A lone tryptophan, set on a strand among mostly helical neighbors, marks the site on the target, an antibiotic biosynthesis monooxygenase from Streptomyces. The binder is a 124-residue nanobody. All structures and effects on binding described here are computed predictions, and none comes from a laboratory measurement.

Target sequence: MHAVIGVWSMDESRHEEQMRTLRGRIVPEVSALPGLAAAYCAHDPETGKYHTTVVFADESSAAGFKQYLEGQSQAAAQAGVTADTLALAEVVAATAPEGEQQS

Starting nanobody: QVQLVESGGGLVQPGGSLRLSCAASGFTDNGPDMGWFRQDPGKEREFVAALYPYLGSTAYADSVKGRFTISRDNAKNTLYLQMNNPKPEDTAVYYCARLGFLFDEDDPSKPPYWGQGTQVTVSS

Predicted structure:
């Protein structure tokens, strides 16, 4: 498994608009991506930054998603969204989430 | 730098067809998120269609759904809007836009890059 891990700065004046799109479109569409295992977008209230972890079953899917995010950088910057860091990482350990088990 | 140039506008009869083109340059990746908007004189721009190539989805305003089709030629980096069965209320200036990260179709107020627009007139 491989993860795309990001730290993002976002214009807080657009927070509600951008969260609406994230929850309403991006999350459902990302959930449908082939090889997606898990995804989290968390807000740090101390720094105001957002932390993302998007995990795929294979490296090529994770690399493709990272490349997609890199291609968004010009449009994101104009919308007040900047990736401070964006990394492709191998998952070396994890817990077994209950939601991923076949019932 | 980033440039968006629309073409293909003109006069079309109701029930006919017209295809708009948008040549895009200066983007750093293949397959940017793109959209079409339109504006009547004295009104705000309204959303028409969006294409999200990586996520594999499209979106359309209810007023054009089933009649207009957004598409892209990756080799030419060109966005299209196929306008089938146009109606007089589709008369407007049509704009191509690069969509922002986390773009909201329900509040289409600020794509970061716009073209100059192309006029479409549907005769009565």
């Amino acid at each position: 498994m491989h993860a795309v891990i990001g730290v993002w700065s976002m214009d807080e004046s657009r927070h509600e608009e951008q969260m609406r799109t994230l929850r309403g479109r991006i999350v459902p569409e990302v959930s449908a991506l082939p090889g997606l295992a898990a995804a989290y977008c968390a807000h740090d209230p101390e720094t105001g930054k957002y932390h993302t972890t998007v995990v795929f079953a294979d490296e090529s899917s994770a690399a493709g998603f990272k490349q997609y995010l890199e291609g968004q950088s010009q449009a994101a910057a104009q919308a007040g969204v900047t990736a401070d860091t964006l990394a492709l990482a191998e998952v070396v350990a994890a817990t077994a989430p209950e939601g991923e088990q076949q019932s | 730098q980033v440039q968006l140039v629309e073409s293909g506008g003109g006069l079309v009869q109701p029930g006919g067809s017209l295809r708009l083109s948008c040549a895009a340059s200066g983007f750093t990746d293949n397959g940017p998120d793109m959209g079409w908007f339109r504006q009547d004189p004295g009104k705000e721009r309204e959303f028409v269609a969006a294409l999200y190539p990586y996520l594999g989805s499209t979106a359309y305003a209810d007023s054009v759904k089933g009649r207009f089709t957004i598409s892209r030629d990756n080799a030419k980096n060109t966005l299209y809007l196929q306008m089938n069965n146009p109606k007089p209320e589709d008369t407007a200036v049509y704009y191509c836009a690069r969509l922002g990260f986390l773009f909201d179709e329900d509040d289409p107020s600020k794509p970061p890059y716009w073209g100059q627009g192309t006029q479409v007139t549907v005769s009565s």

Numbering is sequential along each chain and follows no antibody scheme. At the start, the binder's CDR2 loop lies against target residues including Glu29, Leu33 and Tyr68, while CDR3 reaches the tryptophan, Trp8, and the surrounding helices. Every mutation is in the binder, and each variant is compared with its parent, the best design up to that point.

## Variant 1: G100A+F101L

G100A+F101L seems to enhance predicted affinity. Binder Phe101 rests against target Trp8, Gln72, Ala76 and Val81. The smaller leucine keeps Trp8 and Gln72, and its backbone gains a hydrogen bond to Gln72. Binder Ala100 brushes target Gln72, Ala75, Ala76 and Ala79, where glycine grazes only Ala75. A stiffer, better seated loop may account for the gain, but neither mutation can be credited alone. Both are carried forward.

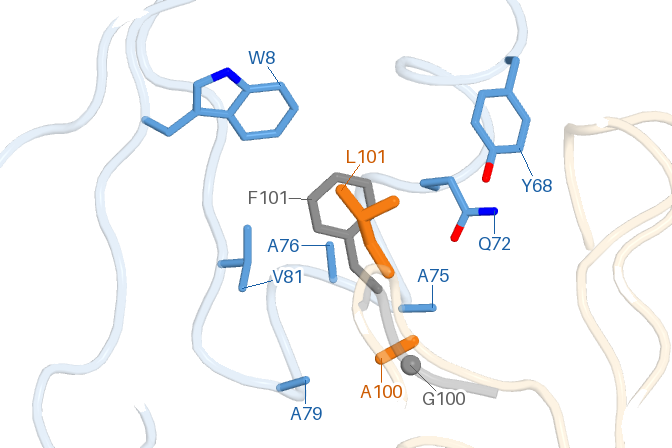
G100A+F101L is shown near target Trp8, Gln72 and Ala75, with old side chains gray, new ones orange and target residues blue. The close-ups each come from a single predicted structure, whose polar contacts are dashed; the text goes by what most predictions agree on, which may be fewer bonds.

## Variant 2: P112A

The main point about P112A is that it weakens the modelled interaction. Binder Pro112 lies against target Ala75 and Gln78, whereas alanine reaches only Ala75. The salt bridge from binder Asp107 to target Arg20 also disappears. The proline ring plausibly supplies both packing surface and restraint at the base of CDR3, and it is retained.

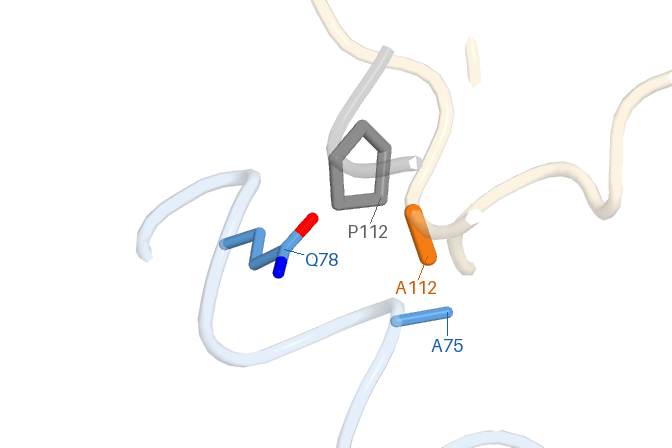
P112A is shown beside target Ala75 and Gln78.

## Variant 3: S109A+Y113F

Relative to the parent, S109A+Y113F is predicted to bind about the same. Binder Ala109 cannot form the serine's hydrogen bond to target Arg14, while binder Phe113 covers target Gln74 and Ala75 just as tyrosine does. Neither hydroxyl appears essential, unless opposing effects cancel. The parent is kept.

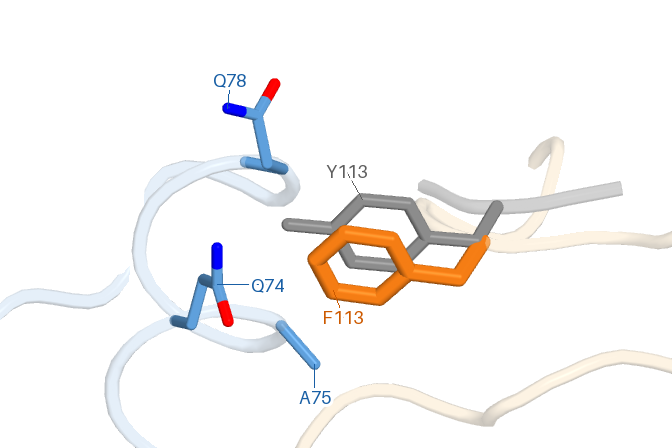
Y113F is shown beside target Gln74, Ala75 and Gln78.

## Variant 4: D29F+Y52L

The predicted interaction between the target and the D29F+Y52L variant suffers badly. In the parent, binder Asp29 sits against target Gly71, and binder Tyr52 against target Arg25. The variant cannot be placed reliably, so its contacts are unknown. Phenylalanine may crowd the helix, or leucine may replace an aromatic face that suits arginine. Both mutations are dropped.

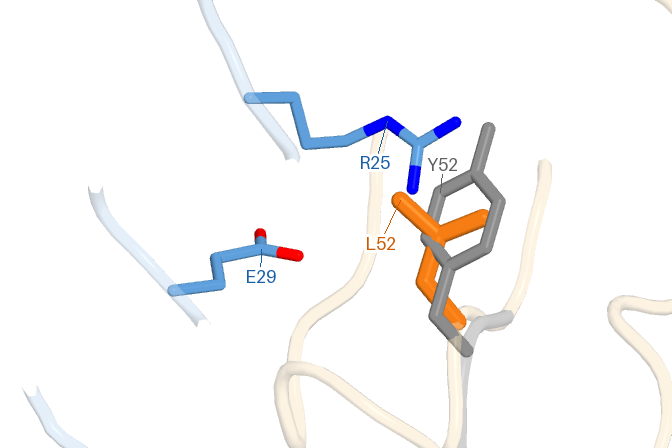
Y52L is overlaid on the parent's pose near target Arg25 and Glu29.

## Variant 5: K110G

With K110G, the binder's computed affinity rises. Neither lysine nor glycine holds a lasting contact with the target. A backbone hydrogen bond to target Thr21 passes from binder Leu102 to Phe103, while binder Glu105 and Asp107 lose their salt bridges to target Arg25 and Arg20, respectively. These shifts do not explain the gain, although glycine may let CDR3 settle with less strain. K110G is carried forward.

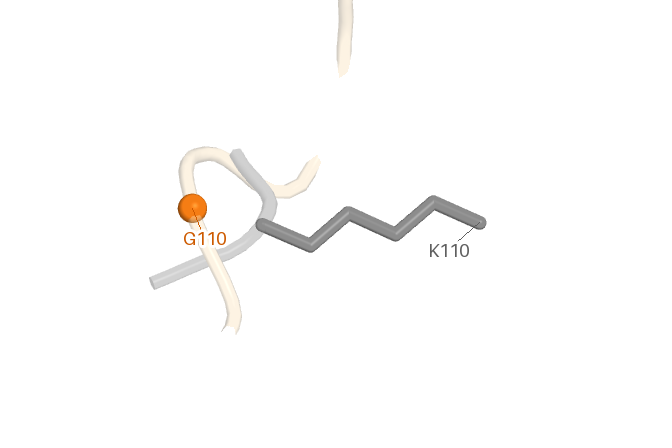
K110G is shown with no target residue close enough to draw.

## Variant 6: D106S

D106S is likely a wash for predicted binding. Aspartate and serine both merely graze target Arg20, so the negative charge at this binder position seems to contribute little. Binder Asp104 comes near the like-charged target Glu17 without evident net cost. The parent is unchanged.

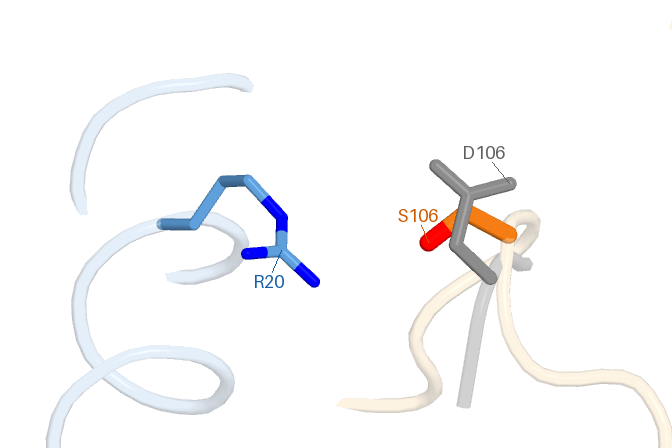
D106S is shown beside target Arg20.

## Variant 7: L55G

L55G seems to diminish predicted affinity sharply. Binder Leu55 nestles against target Glu29 and Leu33, and with glycine no dependable binding geometry emerges. Removing the side chain probably uncovers a nonpolar patch on the helix and may also loosen CDR2. The mutation is rejected.

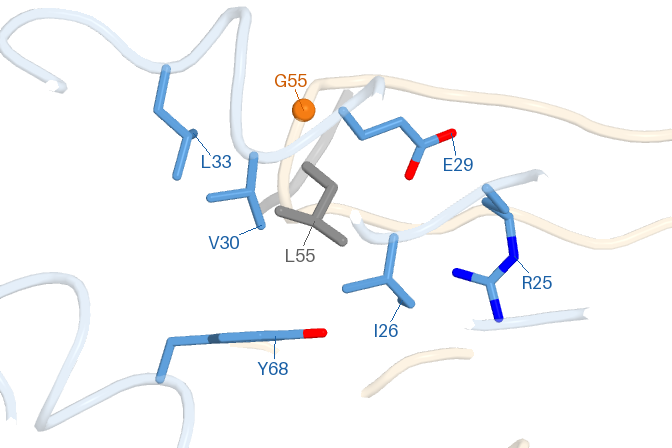
L55G is overlaid on the parent's pose near target Glu29, Val30 and Leu33.

## Variant 8: D33F

The key finding for D33F is that it greatly weakens the modelled interaction. In the parent, binder Asp33 hydrogen-bonds to target Tyr68 and Gln72, whereas the variant's placement is uncertain. Phenylalanine cannot accept those bonds and may be too bulky for this polar spot. Aspartate stays.

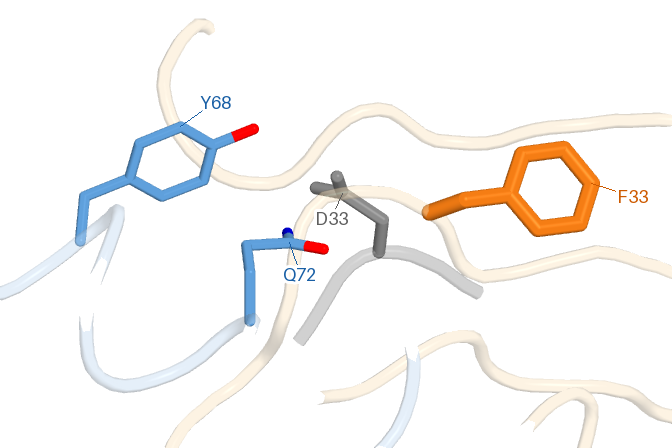
D33F is overlaid on the parent's pose near target Tyr68 and Gln72.

## Variant 9: Y52K+Y54S

Relative to the parent, Y52K+Y54S is expected to bind far worse. Binder Tyr54 spans target Leu33, Gly64, Phe65 and Tyr68 and hydrogen-bonds to the Phe65 backbone, while binder Tyr52 leans on target Arg25. The variant yields no trustworthy complex. Serine is probably too small to fill the space, and lysine could be repelled by the arginine, but the effects cannot be separated. Both tyrosines are retained.

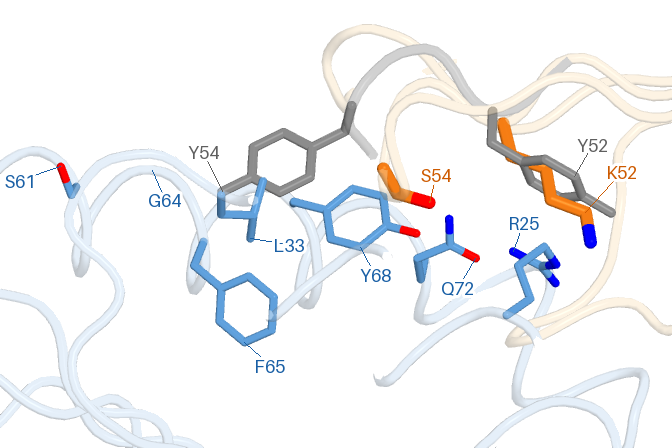
Y52K+Y54S is overlaid on the parent's pose near target Arg25, Leu33, Phe65 and Tyr68.

## Variant 10: L101P+D107I

The computed interaction with the target suffers severely in the L101P+D107I variant, which has no well-defined bound position. In the parent, binder Leu101 contacts target Trp8, Leu69 and Gln72, with a backbone hydrogen bond to the last, and binder Asp107 lies near the like-charged target Glu17. Proline lacks an amide hydrogen and constrains the backbone, making it a plausible cause, though isoleucine may contribute. Neither is kept.

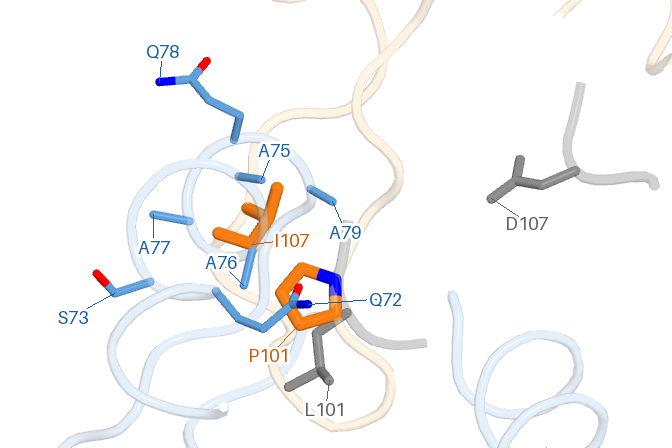
L101P+D107I is overlaid on the parent's pose, with target Gln72, Ala75, Ala76 and Ala79 drawn.

## Variant 11: L55F

When the binder is modified by L55F, its predicted affinity rises. Phenylalanine keeps the leucine's contacts with target Glu29 and Leu33 and extends to Val30 and Tyr68, suggesting that the ring fills a hydrophobic recess between helices more completely. Nearby, binder Tyr52 gains a hydrogen bond to target Arg25, and binder Tyr54 loses its bond to the backbone of target Phe65. L55F is carried forward.

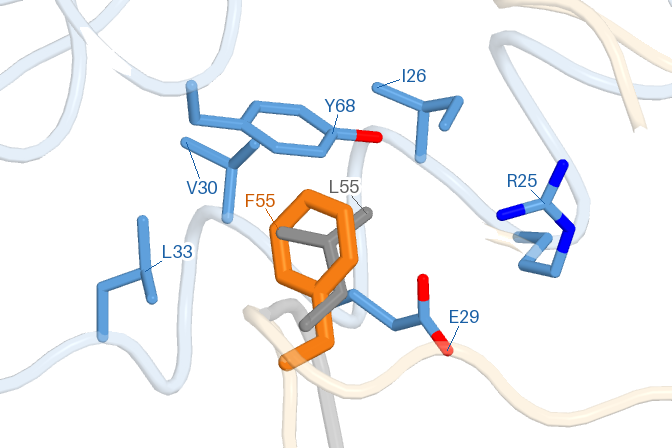
L55F is shown among target Glu29, Val30, Leu33 and Tyr68.

## Variant 12: F55I

F55I is likely a major setback for predicted binding. Isoleucine touches only target Glu29, giving up Val30, Leu33 and Tyr68, and the restored hydrogen bond from binder Tyr54 to target Phe65 does not compensate. Leucine is the same size yet reaches target Leu33, so shape appears to matter: branching next to the backbone may keep isoleucine out of the recess. Phenylalanine stays.

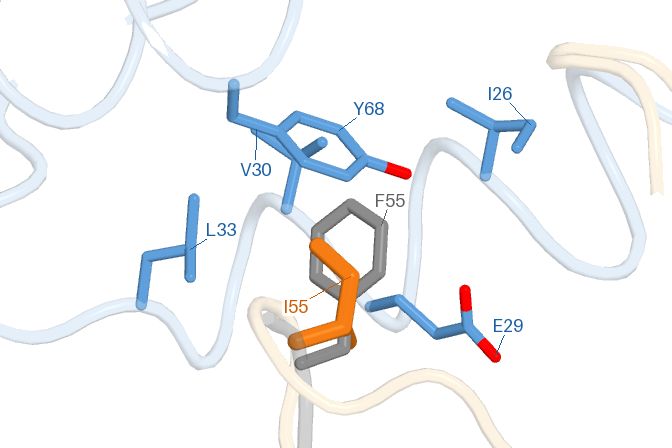
F55I is shown among target Glu29, Val30, Leu33 and Tyr68.

## Variant 13: P53G+S109G

P53G+S109G seems to diminish computed affinity. Binder position 53 has no persistent target contact before or after, and position 109 loses only a glancing one with target Arg14. Elsewhere, binder Leu102 leaves target Met10, and binder Phe103 loses its backbone bond to target Thr21. The glycines may act indirectly by making the loops more mobile. The pair is discarded.

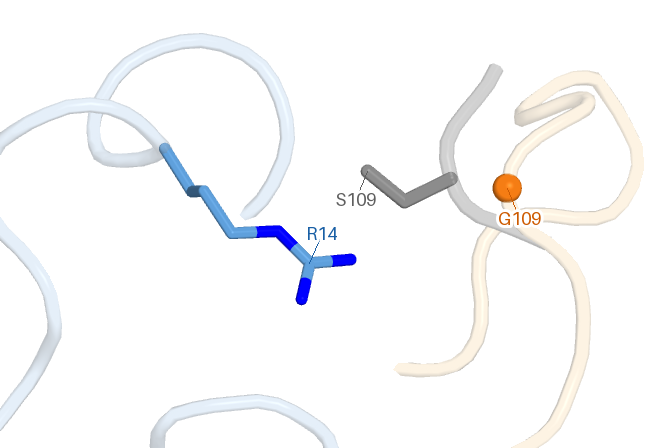
S109G is shown beside target Arg14.

## Variant 14: N30S

The finding for N30S is that it leaves the predicted interaction essentially alone. Neither asparagine nor serine engages the target consistently, which fits a tolerated exchange of small polar residues. Binder Tyr113 loses contact with target Gln74 at no apparent cost. The parent stands.

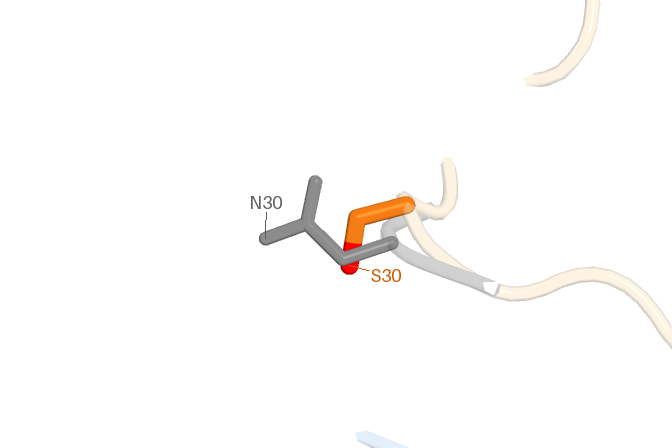
N30S is shown with no target residue within drawing range.

## Variant 15: D33F

Relative to the parent, which now carries Phe55, D33F is again predicted to bind far worse. It removes the carboxylate that bonds to target Tyr68 and Gln72, and no credible docking results. Fuller packing in CDR2 apparently cannot replace this polar anchor, so aspartate is retained.

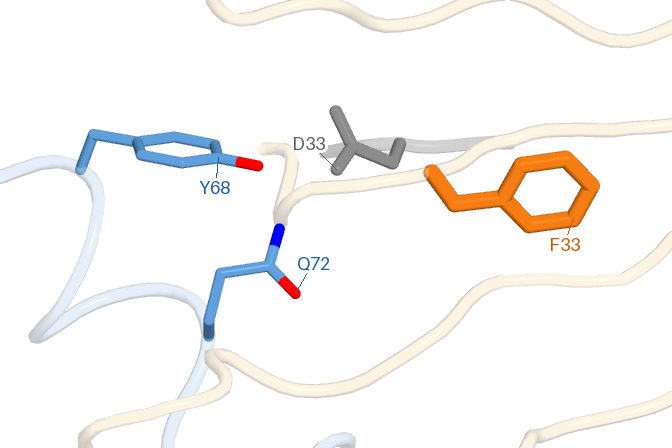
D33F is superimposed on the parent's pose beside target Tyr68 and Gln72.

## Variant 16: D106S+Y113K

The modelled interaction between the target and the D106S+Y113K variant suffers. Binder Tyr113 lies across target Gln74, Ala75 and Gln78, whereas lysine finds no stable partner. Binder position 106 still only skims target Arg20. Because D106S alone is neutral in an earlier parent, loss of the ring is the likelier cause. Neither mutation is adopted.

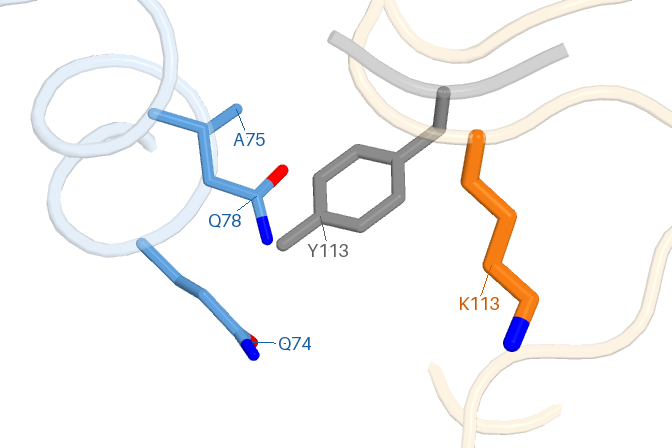
Y113K is shown beside target Gln74, Ala75 and Gln78.

## Variant 17: D107K+Y113D

With D107K+Y113D, expected affinity falls. Binder Lys107 trades the aspartate's like-charge neighbor, target Glu17, for its own, target Arg20. Binder Asp113 gives up the ring's packing along the helix and scarcely reaches target Gln78. Binder Leu101 also loses target Leu69, and binder Leu102 loses target Met10 and Leu22. Either mutation could be responsible, and both are dropped.

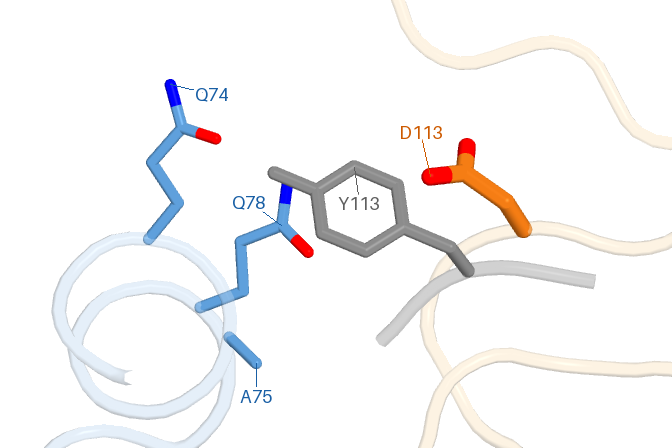
Y113D is shown beside target Gln74, Ala75 and Gln78.

## Variant 18: D106S

D106S is likely a wash in the current parent too, according to the prediction. Contact with target Arg20 remains marginal, although binder Asp107 no longer rests on target Glu17. This result strengthens the inference that Y113K drives the loss in variant 16. The parent is kept.

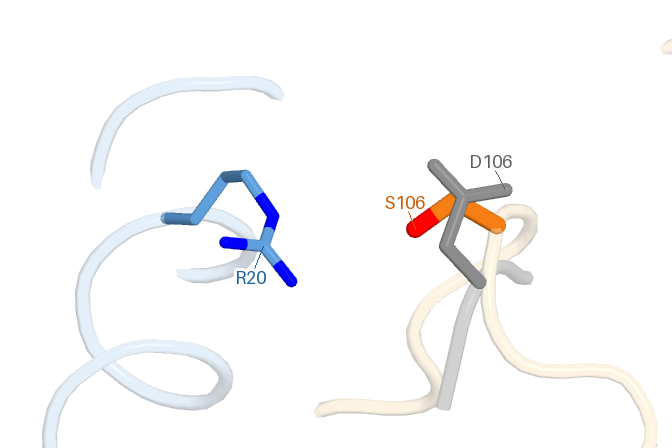
D106S is shown next to target Arg20.

## Variant 19: R98W

R98W seems to diminish predicted affinity. Binder Arg98 hydrogen-bonds to the backbone of target Gly71 and touches Ala75. Tryptophan lies against target Gln74 and Ala75 but lacks that bond, and binder Tyr113 loses its own contact with Ala75. The bulky ring may compete with the tyrosine while sacrificing a useful polar link. Arginine stays.

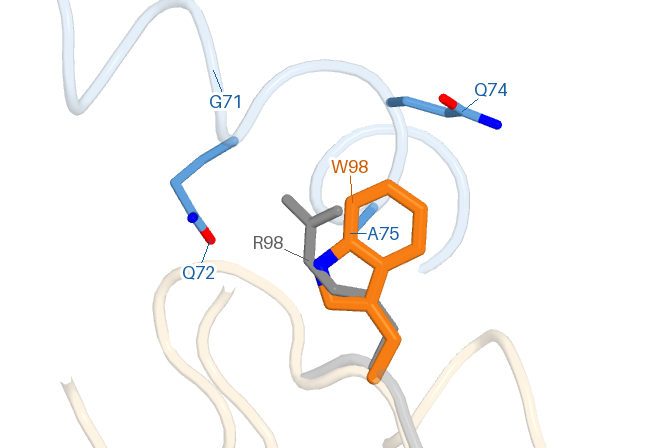
R98W is shown among target Gly71, Gln72, Gln74 and Ala75.

## Resulting design and target preferences

The best design is variant 11, which carries L55F+G100A+F101L+K110G. It is predicted to bind far better than the starting nanobody, with moderate confidence in the modelled interface.

Final sequence: QVQLVESGGGLVQPGGSLRLSCAASGFTDNGPDMGWFRQDPGKEREFVAALYPYFGSTAYADSVKGRFTISRDNAKNTLYLQMNNPKPEDTAVYYCARLALLFDEDDPSGPPYWGQGTQVTVSS

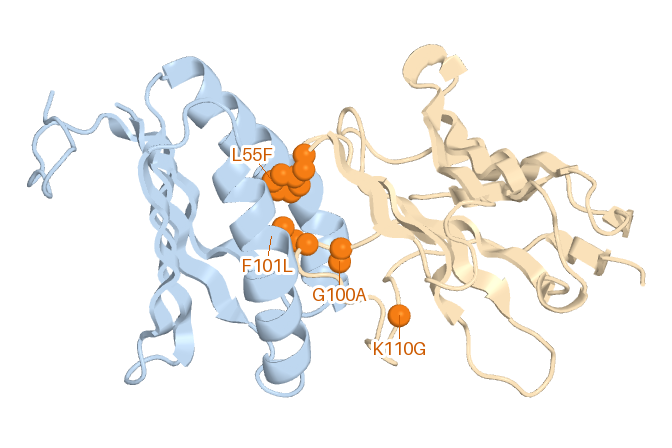
The final complex is shown with the target pale blue, the binder pale orange and side chains that differ from the start as orange spheres.

The predictions favor hydrophobic packing from both CDR2 and CDR3. At binder position 55, phenylalanine is the best residue tried, reaching target Val30, Leu33 and Tyr68 alongside binder Tyr52 and Tyr54. In CDR3, the favored pair is Ala100 with Leu101, the leucine meeting target Trp8. Binder Pro112 and an aromatic ring at 113 cover the helix around target Ala75. The evidence for positions 52, 54, 100, 101 and 113 comes from paired mutations and is less direct.

The predictions also favor keeping the hydrogen bonds from binder Asp33 to target Tyr68 and Gln72, and from binder Arg98 to target Gly71. Glycine is preferred to lysine at binder position 110, and positions 30 and 106 tolerate serine. The changes to avoid are glycine or isoleucine at 55, bulky aromatics at 33 or 98, alanine at 112 and, more tentatively, a charge at 113 or proline at 101.